# Designing a minibinder for endoribonuclease YbeY

YbeY is an enzyme involved in bacterial ribosomal RNA maturation. The site considered here spans several strands and neighbouring helices and loops, mixing charged and hydrophobic side chains.

Target sequence: MPDTAMAPEIDVLIEAEGWAGVDLDGVAARAVRAALDHRGIEEAEIAILACDDARIASLNADFRGKPRPTNVLSWPTEDRAPDVEGGHPAPPDDPELGDIAIAWETCAAEARAGDIPLDHHLTHLLIHATLHLLGYDHERDGDAALMEGVEVEILADLGIENPYR

Starting binder, 78 residues: QSLEESLRRYAEARARRLLRRAARRGESDADFYRKFFRPDEDDPEERRREFERQYRIPVSEEAWPALRALLEERLARQ

This is the structural model for those sequences.
Amino acid sequence: MPDTAMAPEIDVLIEAEGWAGVDLDGVAARAVRAALDHRGIEEAEIAILACDDARIASLNADFRGKPRPTNVLSWPTEDRAPDVEGGHPAPPDDPELGDIAIAWETCAAEARAGDIPLDHHLTHLLIHATLHLLGYDHERDGDAALMEGVEVEILADLGIENPYR
Amino acid sequence: QSLEESLRRYAEARARRLLRRAARRGESDADFYRKFFRPDEDDPEERRREFERQYRIPVSEEAWPALRALLEERLARQ
């Protein structure tokens, strides 16, 4: 009875060799589906660029003015942020949500430093990035509290420990 | 399927999504092509980065020539 023809379309491009040992397609499919299911969203199109630190540093410089690596960057197709602080964004009108870039070396180092299974860390980061595409952010205190709460709920549904404790 | 063929198919799918995004913003194929694929282009990598900045979207090196080819094909049909 669920209409699987409405499953999200996720395109993953691997640009860096470090990702070779990771089932990133599988991790992304589970992370994105969990976030969309939690928000009641049936249709989505997301592109993921799995790159290295050098590539994401170039992107970070171009889009954020910060010429250094980061773990993830996201580019929503629209500004979906709600006017009311701490409110949920409205469901998207258009299934094309946007793009995510995720950097191997930074993500691997973070998982190691935190003693977190790599797949758990990647799942959290992809949920986080998907929520940004949906209009969540953490600039205002109420928005940050909401976004973190939603992330924790989605991760719990996947059996992953709260990363904010 | 060869690695080259897999990358080409991915780049073509990505290019189609990028064109849909431009169309939803009201940009015609002709205007898009003229902005980023000039006839005497001497720095296609700079045009790709310019697109990334303007549209705020990462575009792989493989997707850029696929996007050009798809645009040329669509414009030739009109």

All structures and effects on binding are a prediction model's estimates, presumably reasonable but not measured. Each design is built on and compared with the best so far, called the reference. Mutations always concern the binder.

## Pro58 to Glu

What happens when a loop proline becomes an acid?

Result: Pro58 to Glu ranks lower than the start, which remains the reference. Neither binder is placed reliably on the target, so contacts cannot explain the difference.

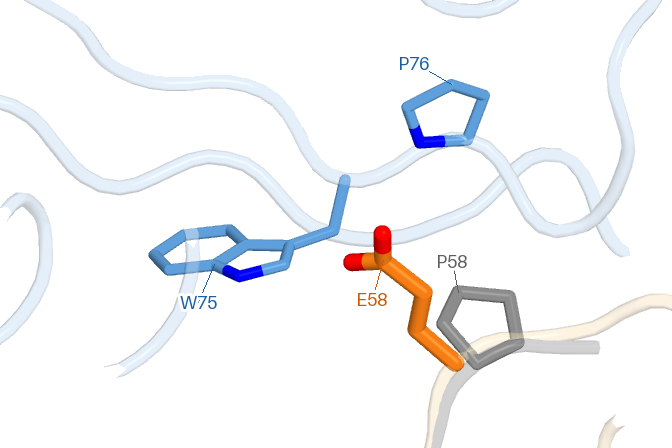
Pro58 to Glu is overlaid near target Trp75 and Pro76, with the old side chain gray, the new one orange and target residues blue. Throughout, dashed lines are the polar contacts of just the one model drawn; the text follows the consensus of the predictions, so the two can differ.

## Ser6 to Arg

How does a long, positive side chain fare at this position in helix 1?

Result: Ser6 to Arg is predicted to strengthen binding and is carried forward. The binder now adopts a defined position, with Arg6 hydrogen bonding to the backbone of target Val12 and forming a salt bridge with target Asp25. Arginine's reach and charge plausibly anchor the helix beside the target strand.

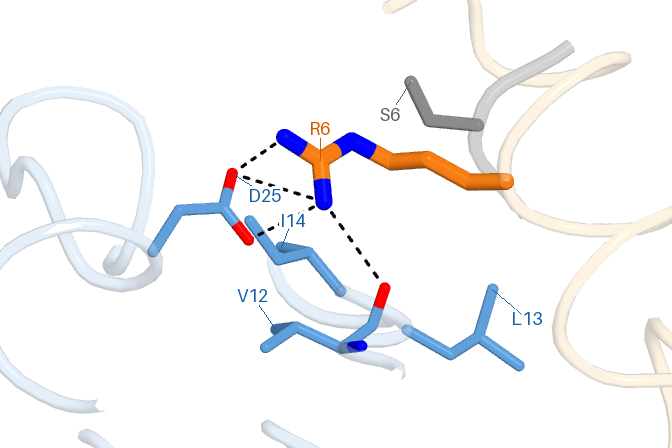
Ser6 to Arg is overlaid beside target Val12, Leu13, Ile14 and Asp25.

## Arg17 to Leu and Arg20 to Phe

What follows when two helix 1 arginines become hydrophobic?

Result: The pair is predicted to be severely damaging. In the reference, Arg17 forms salt bridges with target Glu96 and Asp99, and Arg20 with target Glu45 and Glu96. Neither replacement can complement this acidic patch, probably explaining why the binder loses its defined placement.

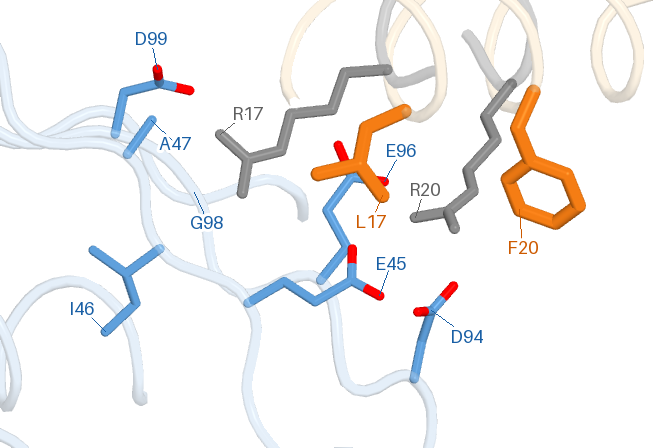
Arg17 to Leu and Arg20 to Phe are overlaid near target Glu45, Glu96 and Asp99.

## Arg6 to Tyr, Tyr10 to Thr and Glu62 to Phe

What is the effect of redistributing aromatic side chains?

Result: The design ranks lower, and its docking becomes uncertain. It removes the Arg6 anchor and the Tyr10 ring that rests against target Leu13. These losses may outweigh any relief of repulsion between binder loop residue Glu62 and target Glu15.

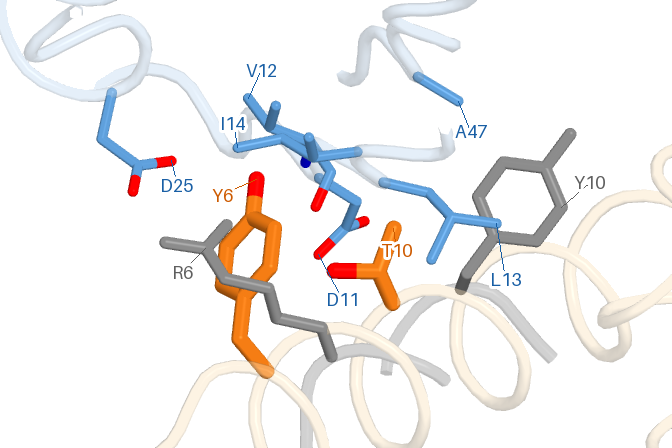
Arg6 to Tyr and Tyr10 to Thr are overlaid near target Val12, Leu13 and Asp25.

## Arg14 to Pro, Arg17 to Leu and Glu61 to Asp

How do two uncharged helix residues and a shorter loop acid fare together?

Result: They are expected to reduce affinity sharply, and no reliable complex emerges. Reference Arg14 and Arg17 both pair with target Asp99, and Arg17 also with target Glu96, whereas binder Glu61 only grazes target Glu15. Lost charge pairing and proline's disruption of helix 1 are both plausible causes.

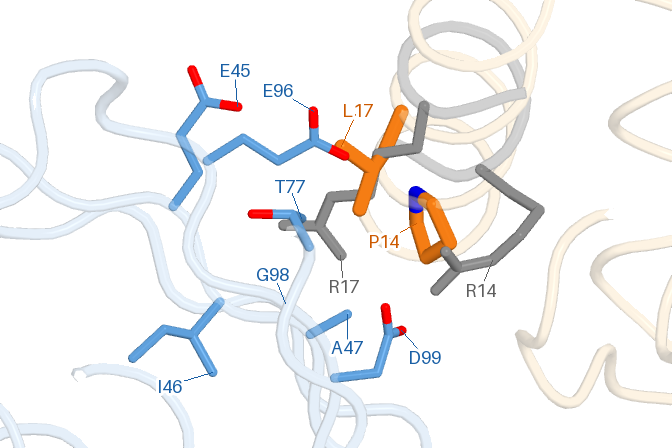
Arg14 to Pro and Arg17 to Leu are overlaid near target Glu45, Glu96 and Asp99.

## Glu52 to Gln and Ile57 to Val

What comes of neutralizing a helix 3 acid while trimming a loop residue?

Result: The modelled interface improves greatly, making this the reference. Glu52 sits near the similarly charged target Asp62, while Gln52 lies against target Phe63. Either residue at binder position 57 only brushes target Phe63 and Asp99. Elsewhere, binder Arg17 trades its salt bridge with target Glu96 for bridges to Asp11 and Glu45, and binder Arg9 loses its bridge to Asp11. Reduced repulsion is a likely contributor, though neither mutation is tested alone.

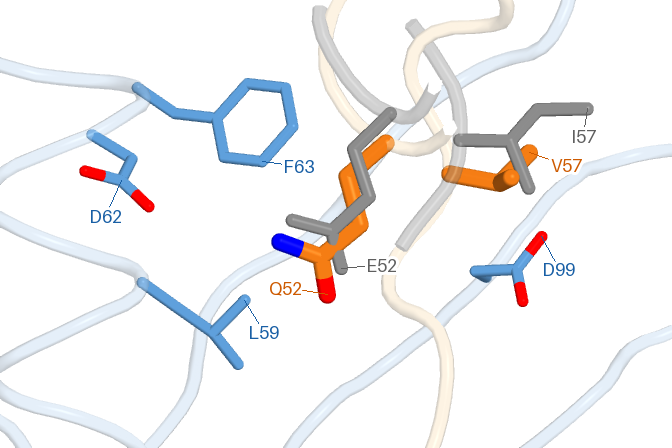
Glu52 to Gln and Ile57 to Val appear with target Leu59, Asp62, Phe63 and Asp99.

## Gln1 to Met and Glu61 to Pro

How does the binder respond to a new first residue and a loop proline?

Result: This design ranks higher and becomes the reference. Position 1 has no lasting target contact either way. Pro61 still touches target Arg55, but gives up glutamate's salt bridge to it and backbone hydrogen bond to target Glu15. Binder Arg6, Tyr10 and Arg17 gain packing against target Ile14, Asp11 and Glu45, respectively. A stiffer loop may help seat the binder.

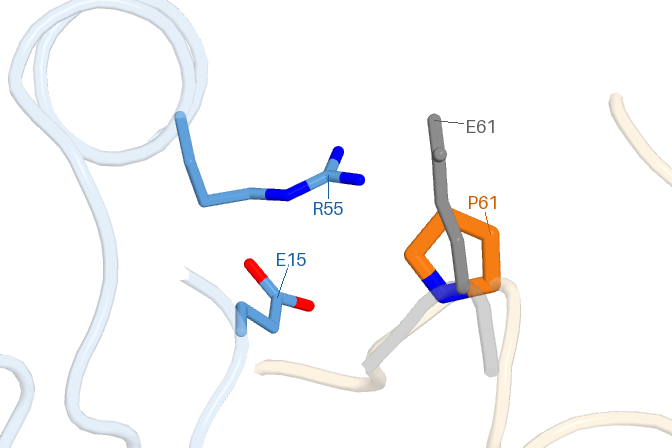
Glu61 to Pro is shown with target Glu15 and Arg55.

## Arg9 to Tyr

What does an aromatic ring do at this helix 1 position?

Result: Arg9 to Tyr is predicted to weaken binding. Arginine lightly touches target Asp11, whereas tyrosine finds no consistent partner. Binder Arg6 and Tyr10 also lose their packing against target Ile14 and Asp11, suggesting an indirect effect on how the helix sits.

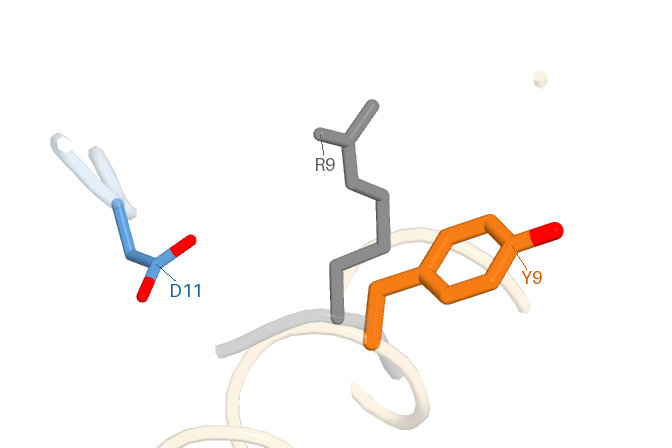
Arg9 to Tyr appears near target Asp11.

## Ala13 to Ser

What difference does an added hydroxyl in helix 1 make?

Result: The modelled interface deteriorates. Ser13 turns alanine's marginal contact with target Asp11 into a hydrogen bond, but binder Arg17 loses a salt bridge with target Glu9. The new bond may not repay that loss and serine's lower helix propensity.

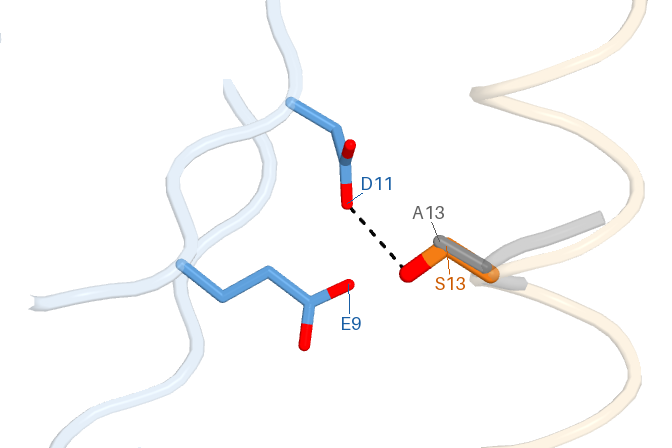
Ala13 to Ser is drawn beside target Glu9 and Asp11.

## Arg17 to Lys, Gln52 to Met and Pro58 to Met

How does a charge-preserving swap fare alongside two methionines?

Result: The combination ranks far lower. Arg17 bridges to target Glu9, Asp11 and Glu45, while Lys17 pairs with target Glu96 and Asp99 instead. Met52 retains contact with target Phe63. Met58 keeps target Trp75 and Asp99, adding a backbone hydrogen bond to the latter, but exchanges target Leu59 for Leu49. Losing arginine's broad charged group or proline's rigidity could be responsible.

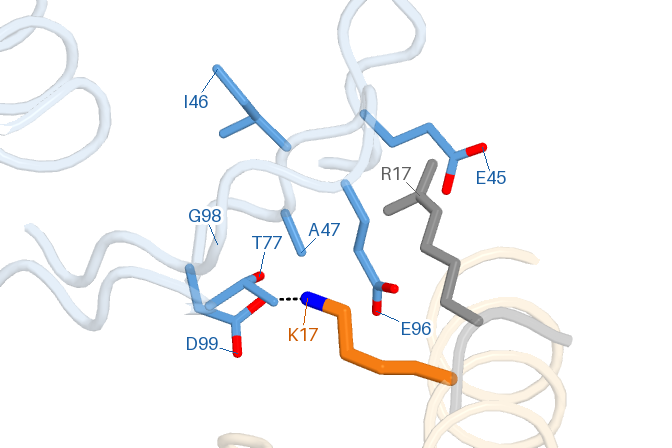
Arg17 to Lys appears with target Glu45, Glu96 and Asp99.

## Arg6 to Trp and Ser60 to Leu

What happens with hydrophobic replacements in helix 1 and the loop?

Result: A large loss of affinity is expected, and the binder shifts. Trp6 contacts target Leu13, Glu15 and Leu49 and hydrogen bonds to the Ile14 backbone, abandoning arginine's links to target Val12 and Asp25. Leu60 replaces serine's hydrogen bond to target Glu15 with packing against target Leu49 and Arg55. The new contacts apparently cannot make up for the original polar anchors.

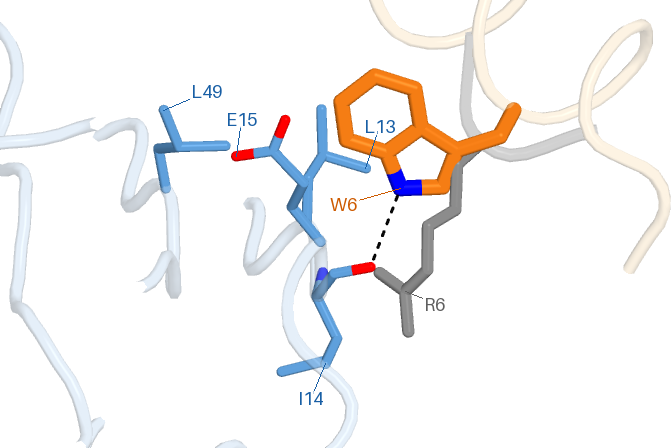
Arg6 to Trp is overlaid near target Leu13, Ile14, Glu15 and Leu49.

## Leu3 to Phe and Arg14 to Pro

How does helix 1 respond to phenylalanine and proline?

Result: These mutations are predicted to weaken binding greatly, leaving no dependable binding position. Leu3 only skims target Ile14, while Arg14 pairs with target Asp99. Proline is the likelier cause, since it removes that charge and interrupts helical hydrogen bonding, but it is never tested alone.

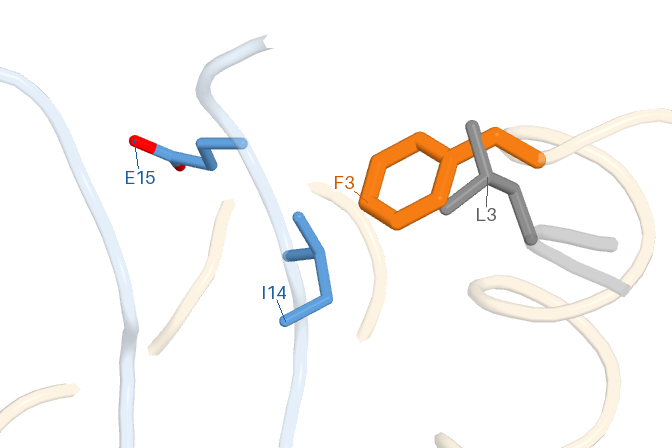
Leu3 to Phe is overlaid near target Ile14 and Glu15.

## Arg25 to Glu and Arg48 to Glu

What follows from reversing charges in helices 1 and 3?

Result: The modelled interface deteriorates markedly. Glu48 turns a like-charge encounter with target Arg55 into a salt bridge. However, Glu25 loses arginine's links to the target's Thr77 backbone and Glu78, and binder Arg17 loses its bridges to target Glu9 and Asp11. Added negative charge may suit this acidic site poorly overall, despite a local gain.

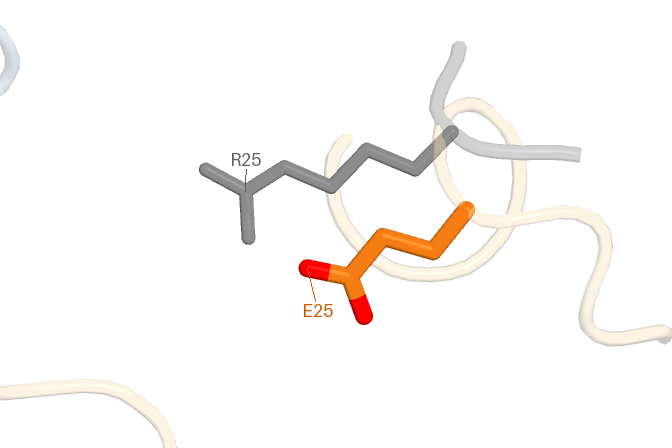
Arg25 to Glu is overlaid with no target residue near enough to draw.

## Arg14 to Lys, Ala63 to Leu and Leu70 to Val

What does a helix 1 lysine do together with resized helix 4 side chains?

Result: The set is predicted to be advantageous and is carried forward. Lys14 preserves the salt bridge with target Asp99, position 63 still just grazes target Leu13, and position 70 has no persistent target partner. Binder Tyr10 gains packing against target Val12, Ala47 and Ile48, while binder Arg24 and Arg25 lose some contacts. Closer seating of Tyr10 may explain the gain, which cannot be assigned to one mutation.

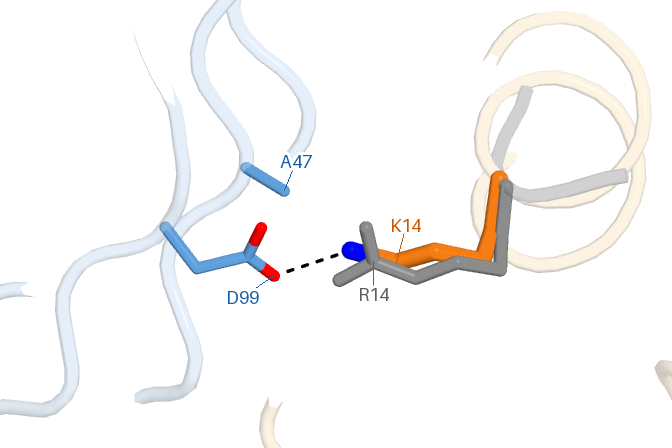
Arg14 to Lys is shown beside target Ala47 and Asp99.

## Ala13 to Met

How does a longer nonpolar side chain fare at position 13?

Result: Ala13 to Met is predicted to be tolerated, ranking about level, and the reference stays. Met13 rests against target Asp11 and Ala47, where alanine hardly reaches Asp11. Binder Arg6 and Tyr10 lose packing against target Val12 and Ile48, so the changes may cancel.

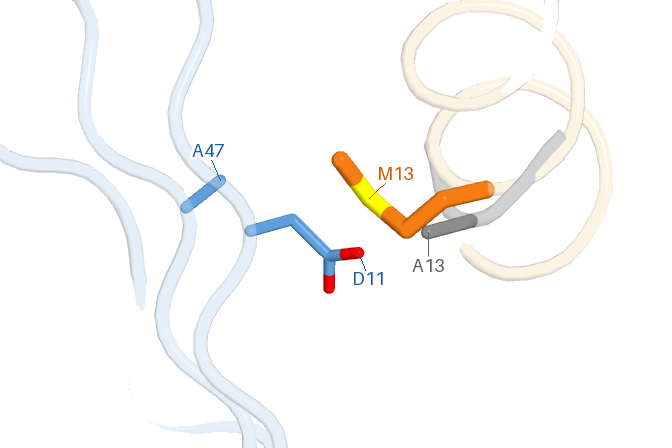
Ala13 to Met appears with target Asp11 and Ala47.

## The resulting binder

The best design combines Gln1 to Met, Ser6 to Arg, Arg14 to Lys, Glu52 to Gln, Ile57 to Val, Glu61 to Pro, Ala63 to Leu and Leu70 to Val. It ranks far higher than the start, with a confidently predicted interface.

Final sequence: MSLEERLRRYAEAKARRLLRRAARRGESDADFYRKFFRPDEDDPEERRREFQRQYRVPVSPELWPALRAVLEERLARQ

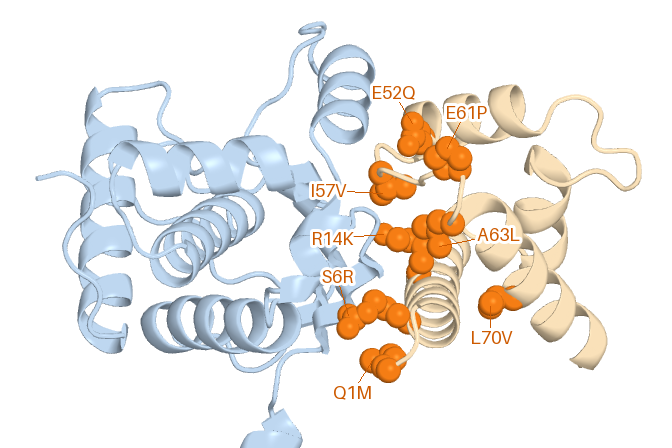
The final complex shows the target in pale blue and the binder in pale orange, with mutated side chains as orange spheres.

## What YbeY wants from a binder

The predictions favor a positively charged helix along the target's acidic strands and loops. Binder Arg6 links to target Val12 and Asp25, and binder Arg17 to target Glu9, Asp11 and Glu45, supported by binder arginines 16, 20, 21 and 24. Either lysine or arginine at position 14 pairs with target Asp99, while aromatic Tyr10 lies across the strands.

Beyond that helix, the favored design places neutral Gln52 against target Phe63, Pro58 against target Leu59 and Trp75, small polar Ser60 beside target Glu15, and Pro61 against target Arg55.

The predictions argue against proline within helix 1, hydrophobic or acidic replacements for its interface arginines, and an acid facing target Asp62, although this evidence comes mostly from combined mutations. An added contact seems to offer little when established ones are lost in exchange.